# Reworking a minibinder against the outer membrane lipoprotein carrier protein LolA from Nitratifractor

The target is LolA, the outer membrane lipoprotein carrier protein from Nitratifractor.

Target sequence: MFLKYSLILIALLFTLNAQGITLPAAMEAKFVQKVTNPKKKVIRYEGRLVMDNKSRFKWSYLKPSKKEVCSDGKRVLVVDHDLEQVSTYRMNRGFDLAAALKRAKHYKGRLYTAAYQGRTYTIAVDPKGYIEQIAYRDDMDNVVNIHLYNVHTYAKPMPAGRFRCTYPKSYDVIEG

Starting binder design: MLTKEELKNIRKNLKKFLKRAFFIGFFRPAYEALLRQAEREFKNGISEKLIKKLVKLLEQFEEEFKDFV

Computed backbone of the complex, before any changes:
Amino acid sequence: MFLKYSLILIALLFTLNAQGITLPAAMEAKFVQKVTNPKKKVIRYEGRLVMDNKSRFKWSYLKPSKKEVCSDGKRVLVVDHDLEQVSTYRMNRGFDLAAALKRAKHYKGRLYTAAYQGRTYTIAVDPKGYIEQIAYRDDMDNVVNIHLYNVHTYAKPMPAGRFRCTYPKSYDVIEG
Amino acid sequence: MLTKEELKNIRKNLKKFLKRAFFIGFFRPAYEALLRQAEREFKNGISEKLIKKLVKLLEQFEEEFKDFV
């Protein structure tokens, strides 16, 4: 009798651990992005990411140049500080990582895949289920690999200002 | 200062870099919008400000991608 109930308890614990990606209410991280072409040449970018589970985000590229990408879930704003220019377009032409994570399917071990706007993303998570890497192949057969580190997660929403790009009024604004 | 042919070459080279595109899907729509603005202004007289942006963007791409070929 006890052994039977113990096996059921163990089985229930295993099923609870076999769930999808852990998406916190909000998170922030540093990132390194590597783009590798078919000739194995690599470009490296560095920056910071803030995102929530409501499709709000801010990607701040710091090296090699200063660019920012932010969204309120409906529109994407791209700020290029070197060109002193702002471009804006609808989110349906952008990439929403939170939406991609919600669509993720378990593949193998701590790897997941997600189909998003006609592209398949491979997602790796840490032992707690938080994203640590995302990779995909672009239309030119480059492999894009984004590694997240110094990850901080939050159980409560962040203020909307964390996802807002600011820029001087002297910048040119164009529709994307 | 720039001839129509030189400007056409700058635009052509920027399009080549955008086809290689790149490092993140966020930026392609933004830089394609800049090129569309340049095409519209080319027909009607392109501003010096926009020429300087196109040259600067091309120089940035050439530096970022110098070892990527």
């Amino acid at each position: 009798m006890f052994l039977k109930y113990s096996l059921i308890l163990i089985a229930l614990l295993f099923t609870l651990n076999a769930q999808g990606i852990t998406l916190p209410a909000a998170m922030e991280a540093k990132f390194v992005q590597k783009v590798t072409n078919p000739k194995k040449k690599v470009i490296r970018y560095e920056g910071r990411l803030v995102m929530d589970n409501k499709s709000r985000f801010k990607w701040s590229y710091l090296k090699p140049s200063k660019k920012e990408v932010c969204s309120d879930g409906k529109r994407v704003l791209v700020v290029d500080h070197d060109l002193e220019q702002v471009s804006t377009y609808r989110m349906n032409r952008g990439f929403d990582l939170a939406a991609a994570l919600k669509r993720a399917k378990h593949y193998k071990g701590r790897l997941y895949t997600a189909a998003y706007q006609g592209r398949t993303y491979t997602i790796a998570v840490d032992p707690k289920g938080y994203i640590e890497q995302i990779a995909y192949r672009d239309d030119m057969d480059n492999v894009v690999n984004i590694h997240l580190y110094n990850v901080h997660t939050y159980a409560k929403p962040m203020p909307a200002g964390r996802f807002r790009c600011t820029y001087p009024k002297s910048y040119d604004v164009i529709e994307g | 200062m720039l001839t129509k042919e030189e400007l056409k070459n700058i635009r052509k080279n920027l399009k080549k870099f955008l086809k290689r595109a790149f490092f993140i899907g966020f930026f392609r729509p933004a830089y394609e919008a800049l090129l569309r603005q340049a095409e519209r202004e080319f027909k009607n007289g392109i501003s010096e400000k926009l020429i300087k942006k196109l040259v600067k963007l091309l120089e940035q791409f050439e530096e970022e991608f110098k070892d990527f070929v």

Every structure here, and every change in binding, was predicted by computation and not measured in an experiment.

## p.Gly25Ile and p.Phe68Ile

The first variant changed Gly25, at the start of the binder's second helix, and Phe68, in the loop at its C-terminal end. The pair was predicted to weaken binding, so the starting design remained the best design so far.

Gly25 had made only loose contact with the target's Tyr89 and Tyr136; Ile25 packed against the target's Phe95 and Tyr136. At the other end, Phe68 had covered the target's Val35, Thr36, Asn37, Lys41, Val42 and Ile43, and its backbone had hydrogen-bonded to Asn37. Ile68 kept only Lys41 and Ile43. The smaller, non-aromatic side chain probably covered this patch less well, although the variant does not separate the two replacements.

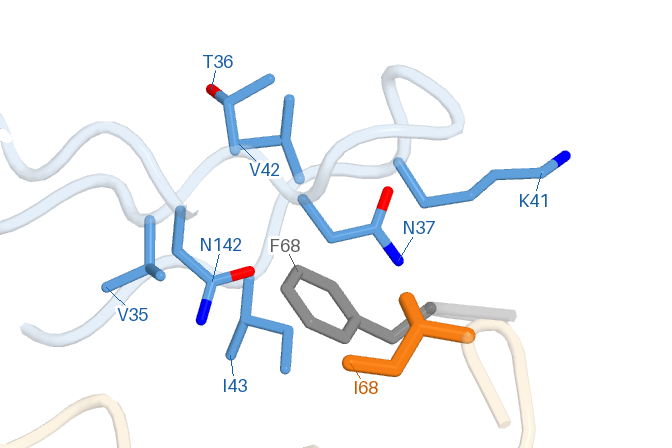
Close-up of p.Phe68Ile, with the old side chain in gray, the new one in orange and target residues including Val35, Asn37, Lys41, Val42 and Ile43 in blue. In every panel, a dashed line is a polar contact in that particular model; the text goes by what most predictions agree on, which may be fewer bonds.

## p.Pro29Glu, p.Glu64Val and p.Phe68Leu

This variant replaced Pro29 in helix 2, Glu64 in helix 3 and Phe68 in the terminal loop. Together the replacements were predicted to weaken binding greatly, and none was kept.

Glu29 still packed on the target's Tyr89 and added a salt bridge with its Arg93, a sensible pairing of opposite charges. Val64 kept the contact with Pro64 of the target and added Ile43. Leu68, however, held only Lys41 and Ile43 and lost the backbone hydrogen bond to Asn37. Elsewhere, the binder's Arg36 lost its hydrogen bond to the backbone of the target's Gly176. The reduced coverage at position 68 may have contributed, but three replacements came together and the loss cannot be assigned to one.

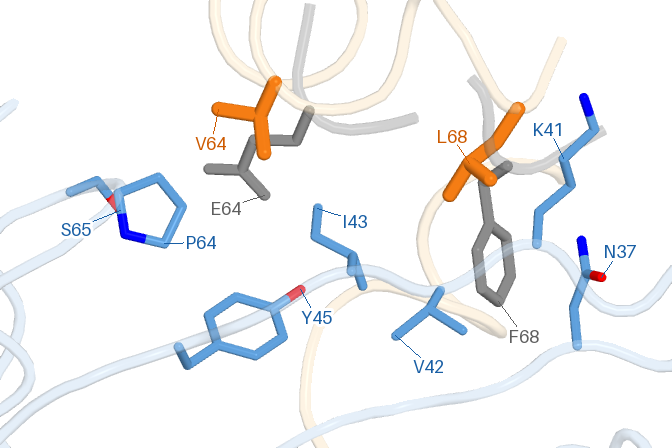
Close-up of p.Phe68Leu and p.Glu64Val, with the target's Asn37, Lys41, Val42, Ile43, Tyr45, Pro64 and Ser65.

## p.Arg20Leu and p.Phe26Ile

Here the replacements fell at Arg20, near the end of helix 1, and Phe26, early in helix 2. The variant was computed to be unfavorable, and the best design so far stayed unchanged.

Position 20 kept its backbone hydrogen bond to the target's Asn142. Phe26 had packed on the target's Phe57, Trp59, Val69 and Phe95; Ile26 reached only Val69, though its backbone still hydrogen-bonded to Tyr89. The likeliest reading is that Ile filled this largely aromatic pocket poorly, but the loss of Arg20's positive charge could also have mattered.

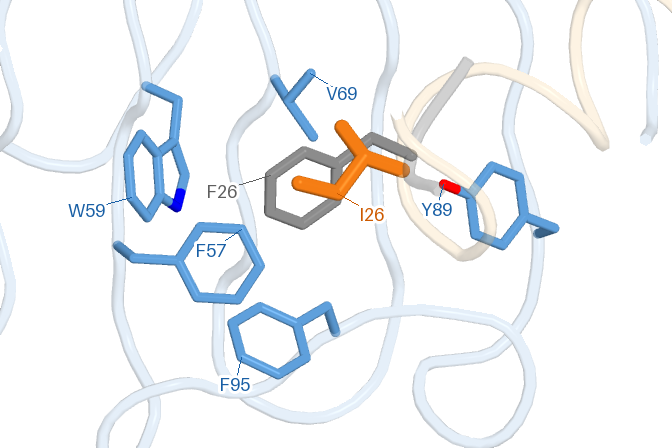
Close-up of p.Phe26Ile, with the target's Phe57, Trp59, Val69, Tyr89 and Phe95.

## p.Phe27Asn, p.Phe65His and p.Phe68Leu

Three phenylalanines were replaced at once: Phe27 in helix 2, Phe65 in helix 3 and Phe68 in the terminal loop. The set was predicted to destabilize the complex severely, and it was not carried forward.

Before the change, Phe27 packed on the target's Tyr61, Lys67, Val69 and Val78, Phe65 on Ile43, and Phe68 across the patch from Val35 to Ile43. Afterwards the model gave no reliable placement, so there are no new contacts to interpret. Replacing greasy side chains with polar Asn and His plausibly cost hydrophobic contact, but the variant cannot show which replacement did most.

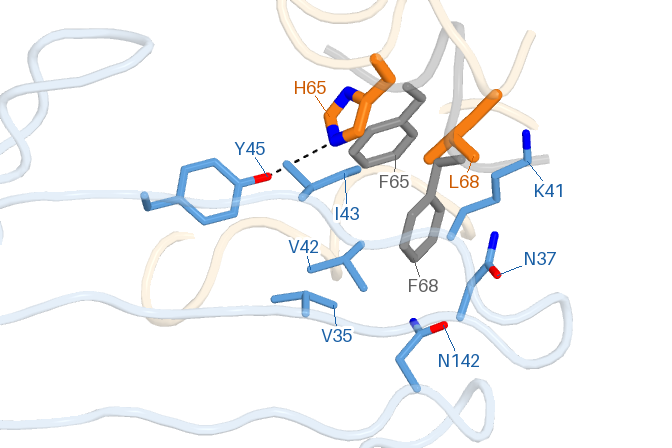
Close-up of p.Phe68Leu and p.Phe65His, with target residues including Val35, Asn37, Lys41, Val42, Ile43 and Tyr45.

## p.Phe26Leu

Only Phe26, in helix 2, was replaced this time. Predicted binding was essentially unchanged, and the best design so far was retained.

Leu26 still packed on the target's Phe57, Trp59, Val69 and Phe95, added Gly94, and kept the backbone hydrogen bond to Tyr89. Leucine is hydrophobic and apparently large enough for this pocket, which suggests that an aromatic ring is not essential here.

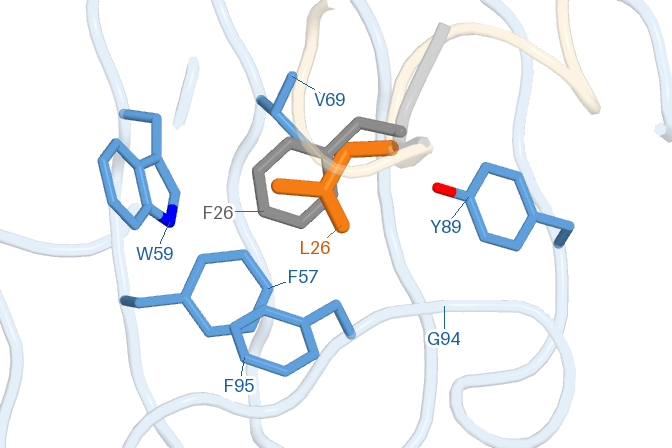
Close-up of p.Phe26Leu, with the target's Phe57, Trp59, Val69, Tyr89, Gly94 and Phe95.

## p.Tyr31Met and p.Glu64Val

This pair replaced Tyr31 in helix 2 and Glu64 in helix 3. It was expected to hurt binding badly, and the best design so far did not change.

Tyr31 had hydrogen-bonded to the target's Asp80, and Glu64 had packed on its Pro64. The model found no dependable arrangement for the variant. Methionine has no hydroxyl with which to replace tyrosine's hydrogen bond, which may be part of the reason, but the effect of Glu64Val was not isolated.

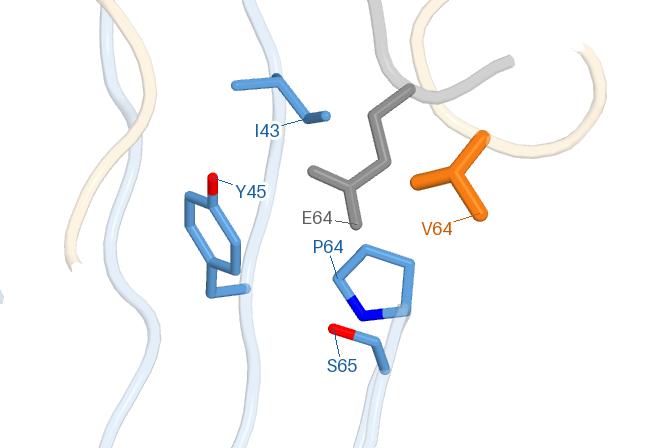
Close-up of p.Glu64Val, with the target's Ile43, Tyr45, Pro64 and Ser65.

## p.Phe23Thr

A single replacement was made at Phe23, in the loop between helices 1 and 2. Predicted binding stayed about the same, and the replacement was not adopted.

Phe23 had packed on the target's Tyr45; Thr23 packed on Val35 instead, while the binder's Tyr31 gained a hydrogen bond to the target's Lys67. These exchanges may have balanced out, so a large aromatic side chain does not seem to be required at position 23.

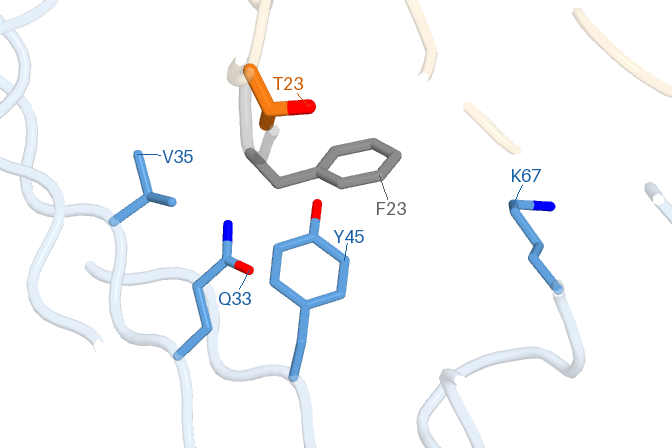
Close-up of p.Phe23Thr, with the target's Gln33, Val35, Tyr45 and Lys67.

## p.Tyr31Trp, p.Leu57Gln and p.Glu64Asp

This variant joined a replacement at Tyr31 in helix 2 to two in helix 3, at Leu57 and Glu64. It was predicted to weaken binding drastically and was left behind.

In the best design so far, Tyr31 hydrogen-bonded to the target's Asp80, Leu57 packed on Leu83 and Glu64 on Pro64. No trustworthy binding arrangement emerged after the changes. Polar Gln57 was probably a poorer partner for the target's Leu83 than leucine, but the other two replacements leave the cause open.

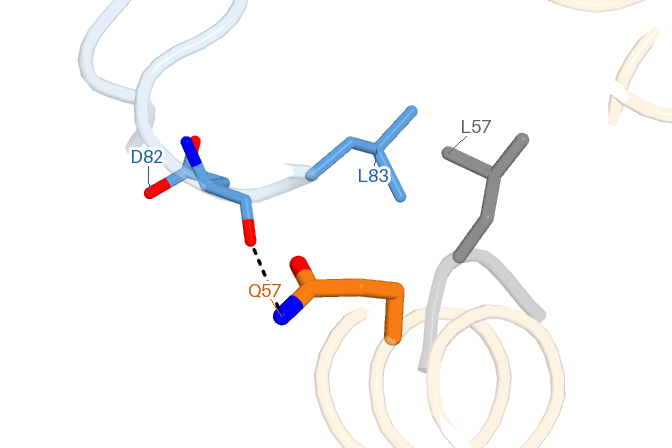
Close-up of p.Leu57Gln, with the target's Asp82 and Leu83.

## p.Arg20Ser and p.Lys49Arg

The replacements here were at Arg20, near the end of helix 1, and Lys49, in helix 3. Together they were predicted to strengthen binding, and the variant became the best design so far.

Ser20 lost the backbone hydrogen bond to the target's Asn142 and sat only loosely beside Asp138, Met140 and Asn142. Arg49 preserved the salt bridge with the target's Asp172, as expected of another positively charged side chain. Elsewhere, Phe23 gained packing on Tyr61, Tyr31 a hydrogen bond to Lys67, and Phe68 packing on Asn142. The contacts at the two edited positions do not explain the gain, and neither replacement can claim it alone.

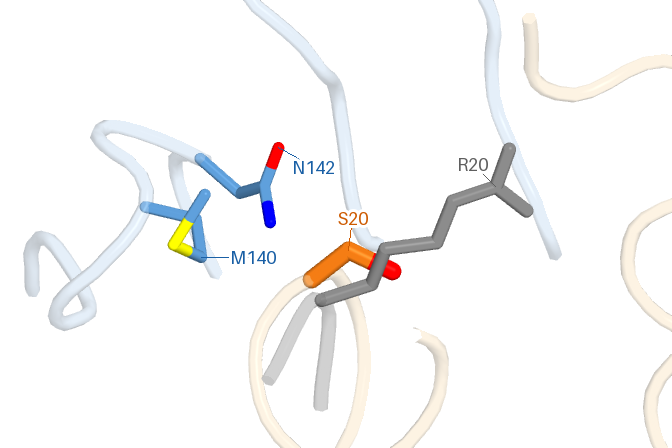
Close-up of p.Arg20Ser, with the target's Met140 and Asn142.

## p.Phe23Leu, p.Leu57Ile and p.Gln60Glu

Starting from the design with Ser20 and Arg49, this variant changed Phe23 in the first loop and Leu57 and Gln60 in helix 3. It was computed to be highly unfavorable, so that design was kept.

Leu23 retained the target's Tyr45 but lost Tyr61, while Ile57 still packed on Leu83. Glu60 formed a salt bridge with the target's Lys67, yet placed its negative charge near Asp80 and Asp82. That repulsion may have outweighed the attraction, though the three replacements were not tested separately.

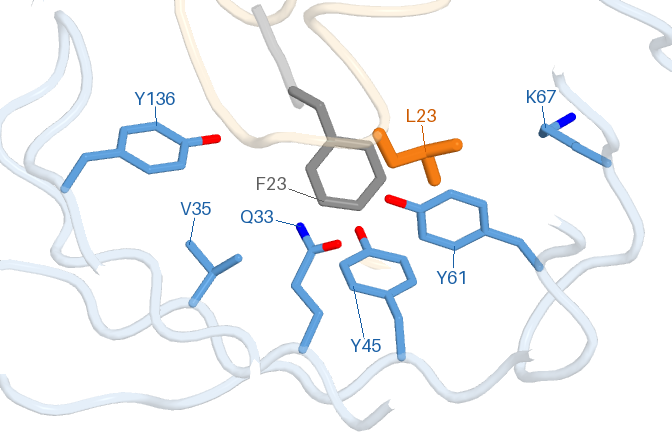
Close-up of p.Phe23Leu, with target residues including Gln33, Val35, Tyr45, Tyr61 and Lys67.

## p.Phe68Leu

This time Phe68, in the terminal loop, was replaced on its own. Predicted binding was reduced, and phenylalanine was kept.

Phe68 had packed on the target's Val35, Thr36, Asn37, Lys41, Val42, Ile43 and Asn142, with a backbone hydrogen bond to Asn37. Leu68 made only glancing contact with Asn37, Lys41 and Val42, and the backbone bond was gone. Because nothing else was replaced, the predicted loss belongs to this position; phenylalanine's larger aromatic surface probably suits the patch better.

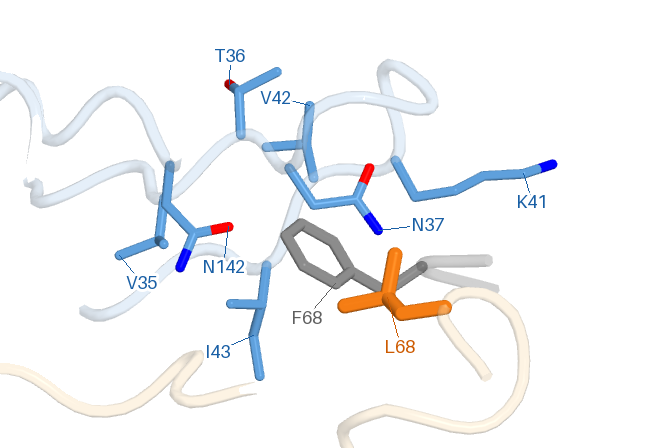
Close-up of p.Phe68Leu, with target residues including Val35, Asn37, Lys41, Val42, Ile43 and Asn142.

## p.Ala30Tyr

Ala30, in helix 2, was the only residue replaced. The change was predicted to stabilize the complex, and Tyr30 was carried forward in the new best design so far.

Alanine had touched only the target's Val78. Tyr30 packed on Val78, Asp80, Gln85 and Ser87 and hydrogen-bonded to Asp80 and Gln85. Tyrosine's size and its polar hydroxyl likely both suited this mixed surface. Nearby, the binder's Glu32 also gained a salt bridge with the target's Arg93.

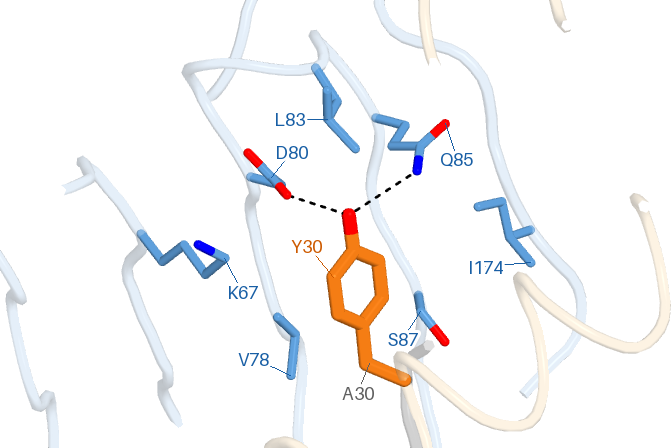
Close-up of p.Ala30Tyr, with target residues including Val78, Asp80, Gln85 and Ser87.

## p.Ala21Gly and p.Gln60Glu

Ala21, in the first loop, and Gln60, in helix 3, were replaced together. The variant was expected to hurt binding, and the best design so far stood.

Gly21 gained a backbone hydrogen bond to the target's Tyr136, where alanine had made no steady contact. Gln60 had hydrogen-bonded to Asp82; Glu60 gave up that bond, gained a salt bridge with Lys67, and set like charges close together at Asp82. This repulsion is a plausible cost, but the role of Ala21Gly remains unresolved.

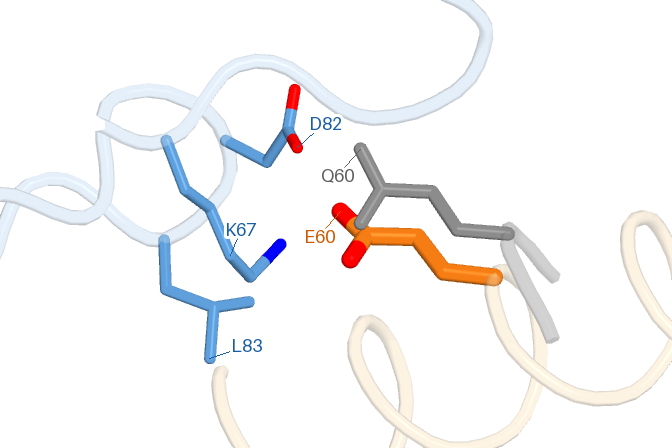
Close-up of p.Gln60Glu, with the target's Lys67, Asp82 and Leu83.

## p.Lys19Asp, p.Pro29Tyr and p.Tyr30Ile

This variant changed Lys19 in helix 1 and the neighbors Pro29 and Tyr30 in helix 2. It was predicted to weaken binding very strongly, and all three original residues were kept.

Lys19 had only brushed the target's Met140. Pro29 had packed on Tyr89 and Arg93, and Tyr30 had combined packing with hydrogen bonds to Asp80 and Gln85. The model no longer settled on a credible placement. Isoleucine cannot make tyrosine's side-chain hydrogen bonds, a possible contributor that this three-part change does not isolate.

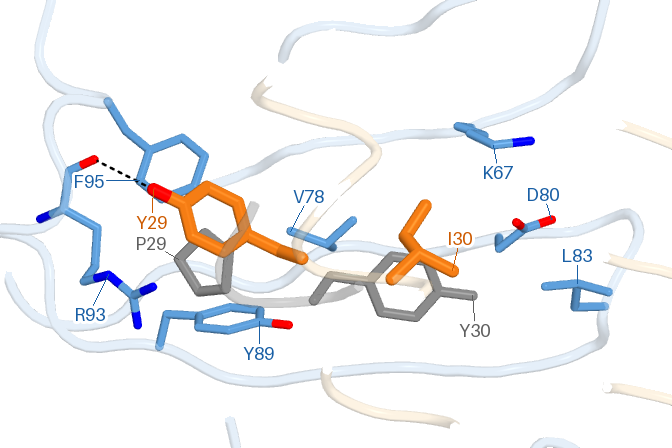
Close-up of p.Tyr30Ile and p.Pro29Tyr, with target residues including Val78, Asp80, Tyr89 and Arg93.

## p.Phe22Ser, p.Ile24Pro and p.Phe26Leu

Two replacements fell in the first loop, at Phe22 and Ile24, and one at Phe26 in helix 2. Together they were computed to be favorable, and the variant became the best design so far.

Phe22 had packed on the target's Val35. Ser22 kept that contact, added Asn142, hydrogen-bonded to Asp138 and Asn142, and made a backbone hydrogen bond to Tyr45. Pro24 exchanged Phe95 and Ile146 for Gln33, Tyr45 and Tyr61. Leu26 kept most of its pocket and the backbone bond to Tyr89. Serine's small polar side chain probably suited its polar neighbors, but the gain belongs to the set; Phe26Leu alone had made little difference in the starting design.

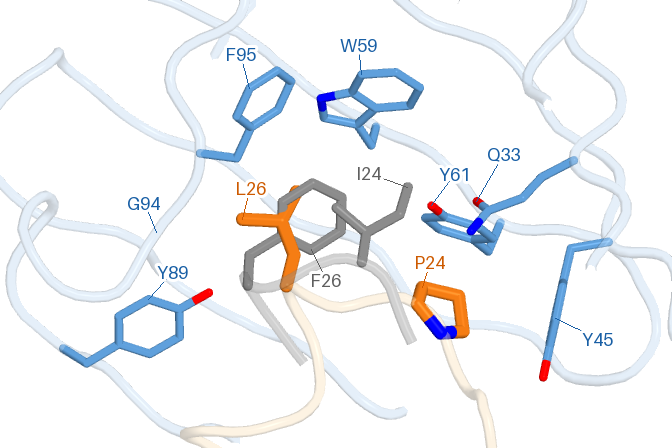
Close-up of p.Phe26Leu and p.Ile24Pro, with target residues including Gln33, Tyr45, Trp59, Tyr61 and Phe95.

## p.Ala21Lys and p.Tyr30Phe

Ala21 in the first loop and Tyr30 in helix 2 were replaced together. The pair was predicted to destabilize the complex severely, and neither replacement was accepted.

Lys21 made only slight contact with the target's Met140 and Asn142. Phe30 preserved tyrosine's packing on Val78, Asp80, Gln85 and Ser87, but without a hydroxyl it lost the hydrogen bond to Asp80. Ser22 also lost its backbone bond to Tyr45, and Pro24 its packing on Tyr45 and Tyr61. The missing hydroxyl may have mattered, though Ala21Lys could equally have disturbed the loop.

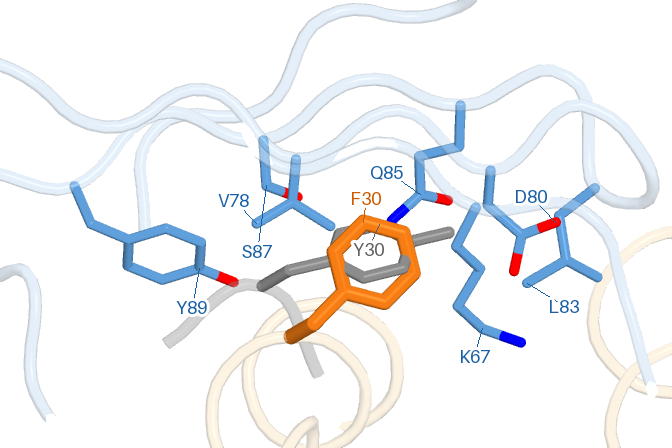
Close-up of p.Tyr30Phe, with target residues including Val78, Asp80, Gln85, Ser87 and Tyr89.

## The overall best design

The best design overall was the one carrying p.Arg20Ser, p.Phe22Ser, p.Ile24Pro, p.Phe26Leu, p.Ala30Tyr and p.Lys49Arg. Its binding was predicted to be far stronger than that of the starting design.

Final binder sequence: MLTKEELKNIRKNLKKFLKSASFPGLFRPYYEALLRQAEREFKNGISERLIKKLVKLLEQFEEEFKDFV

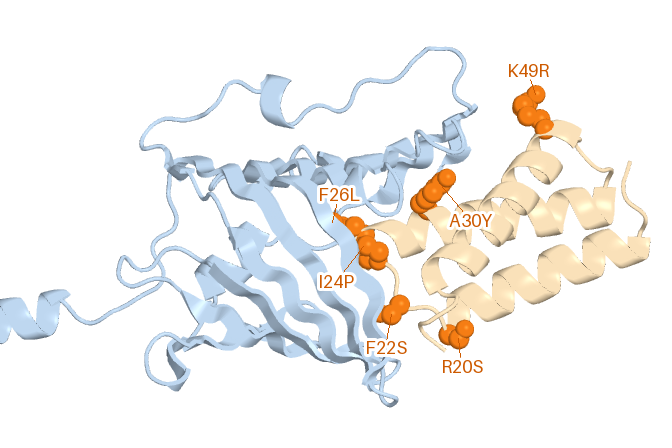
The whole final complex, with the target in pale blue, the binder in pale orange and the side chains that differ from the start as orange spheres.

## What this target wants from a binder

The predictions favor a large aromatic side chain at position 68, over the target's Val35, Val42 and Ile43. Leucine alone weakened predicted binding there, and isoleucine fared poorly in a pair. Position 26 needs a hydrophobic side chain that fills the pocket around Trp59, Val69 and Phe95; leucine and phenylalanine served about equally, while isoleucine lost contacts in a variant that also changed Arg20.

At position 30, tyrosine is the clearest favorable choice, joining packing with hydrogen bonding near Asp80 and Gln85. Phenylalanine and isoleucine appeared only in unfavorable combinations, so the value of the hydroxyl is likely but unproven. In the first loop, Ser22 and Pro24 are favored as part of a set, and position 23 tolerated threonine.

In helix 3, a positive charge at position 49 suits the target's Asp172, and Lys53 bonds with the same residue. Neutral glutamine at position 60 looks safer than glutamate, which sat near Asp82 in both variants that included it. Leu57 packs on Leu83 and Phe65 on Ile43, so hydrophobic side chains fit there, though neither position was tested alone.

The predictions therefore advise against shrinking Phe68, adding negative charge beside Asp80 and Asp82, or giving up Tyr30's polar contacts. Changes at Phe27, Tyr31 and Glu64 also deserve caution: they appeared only in strongly unfavorable combinations, so their separate effects remain unknown.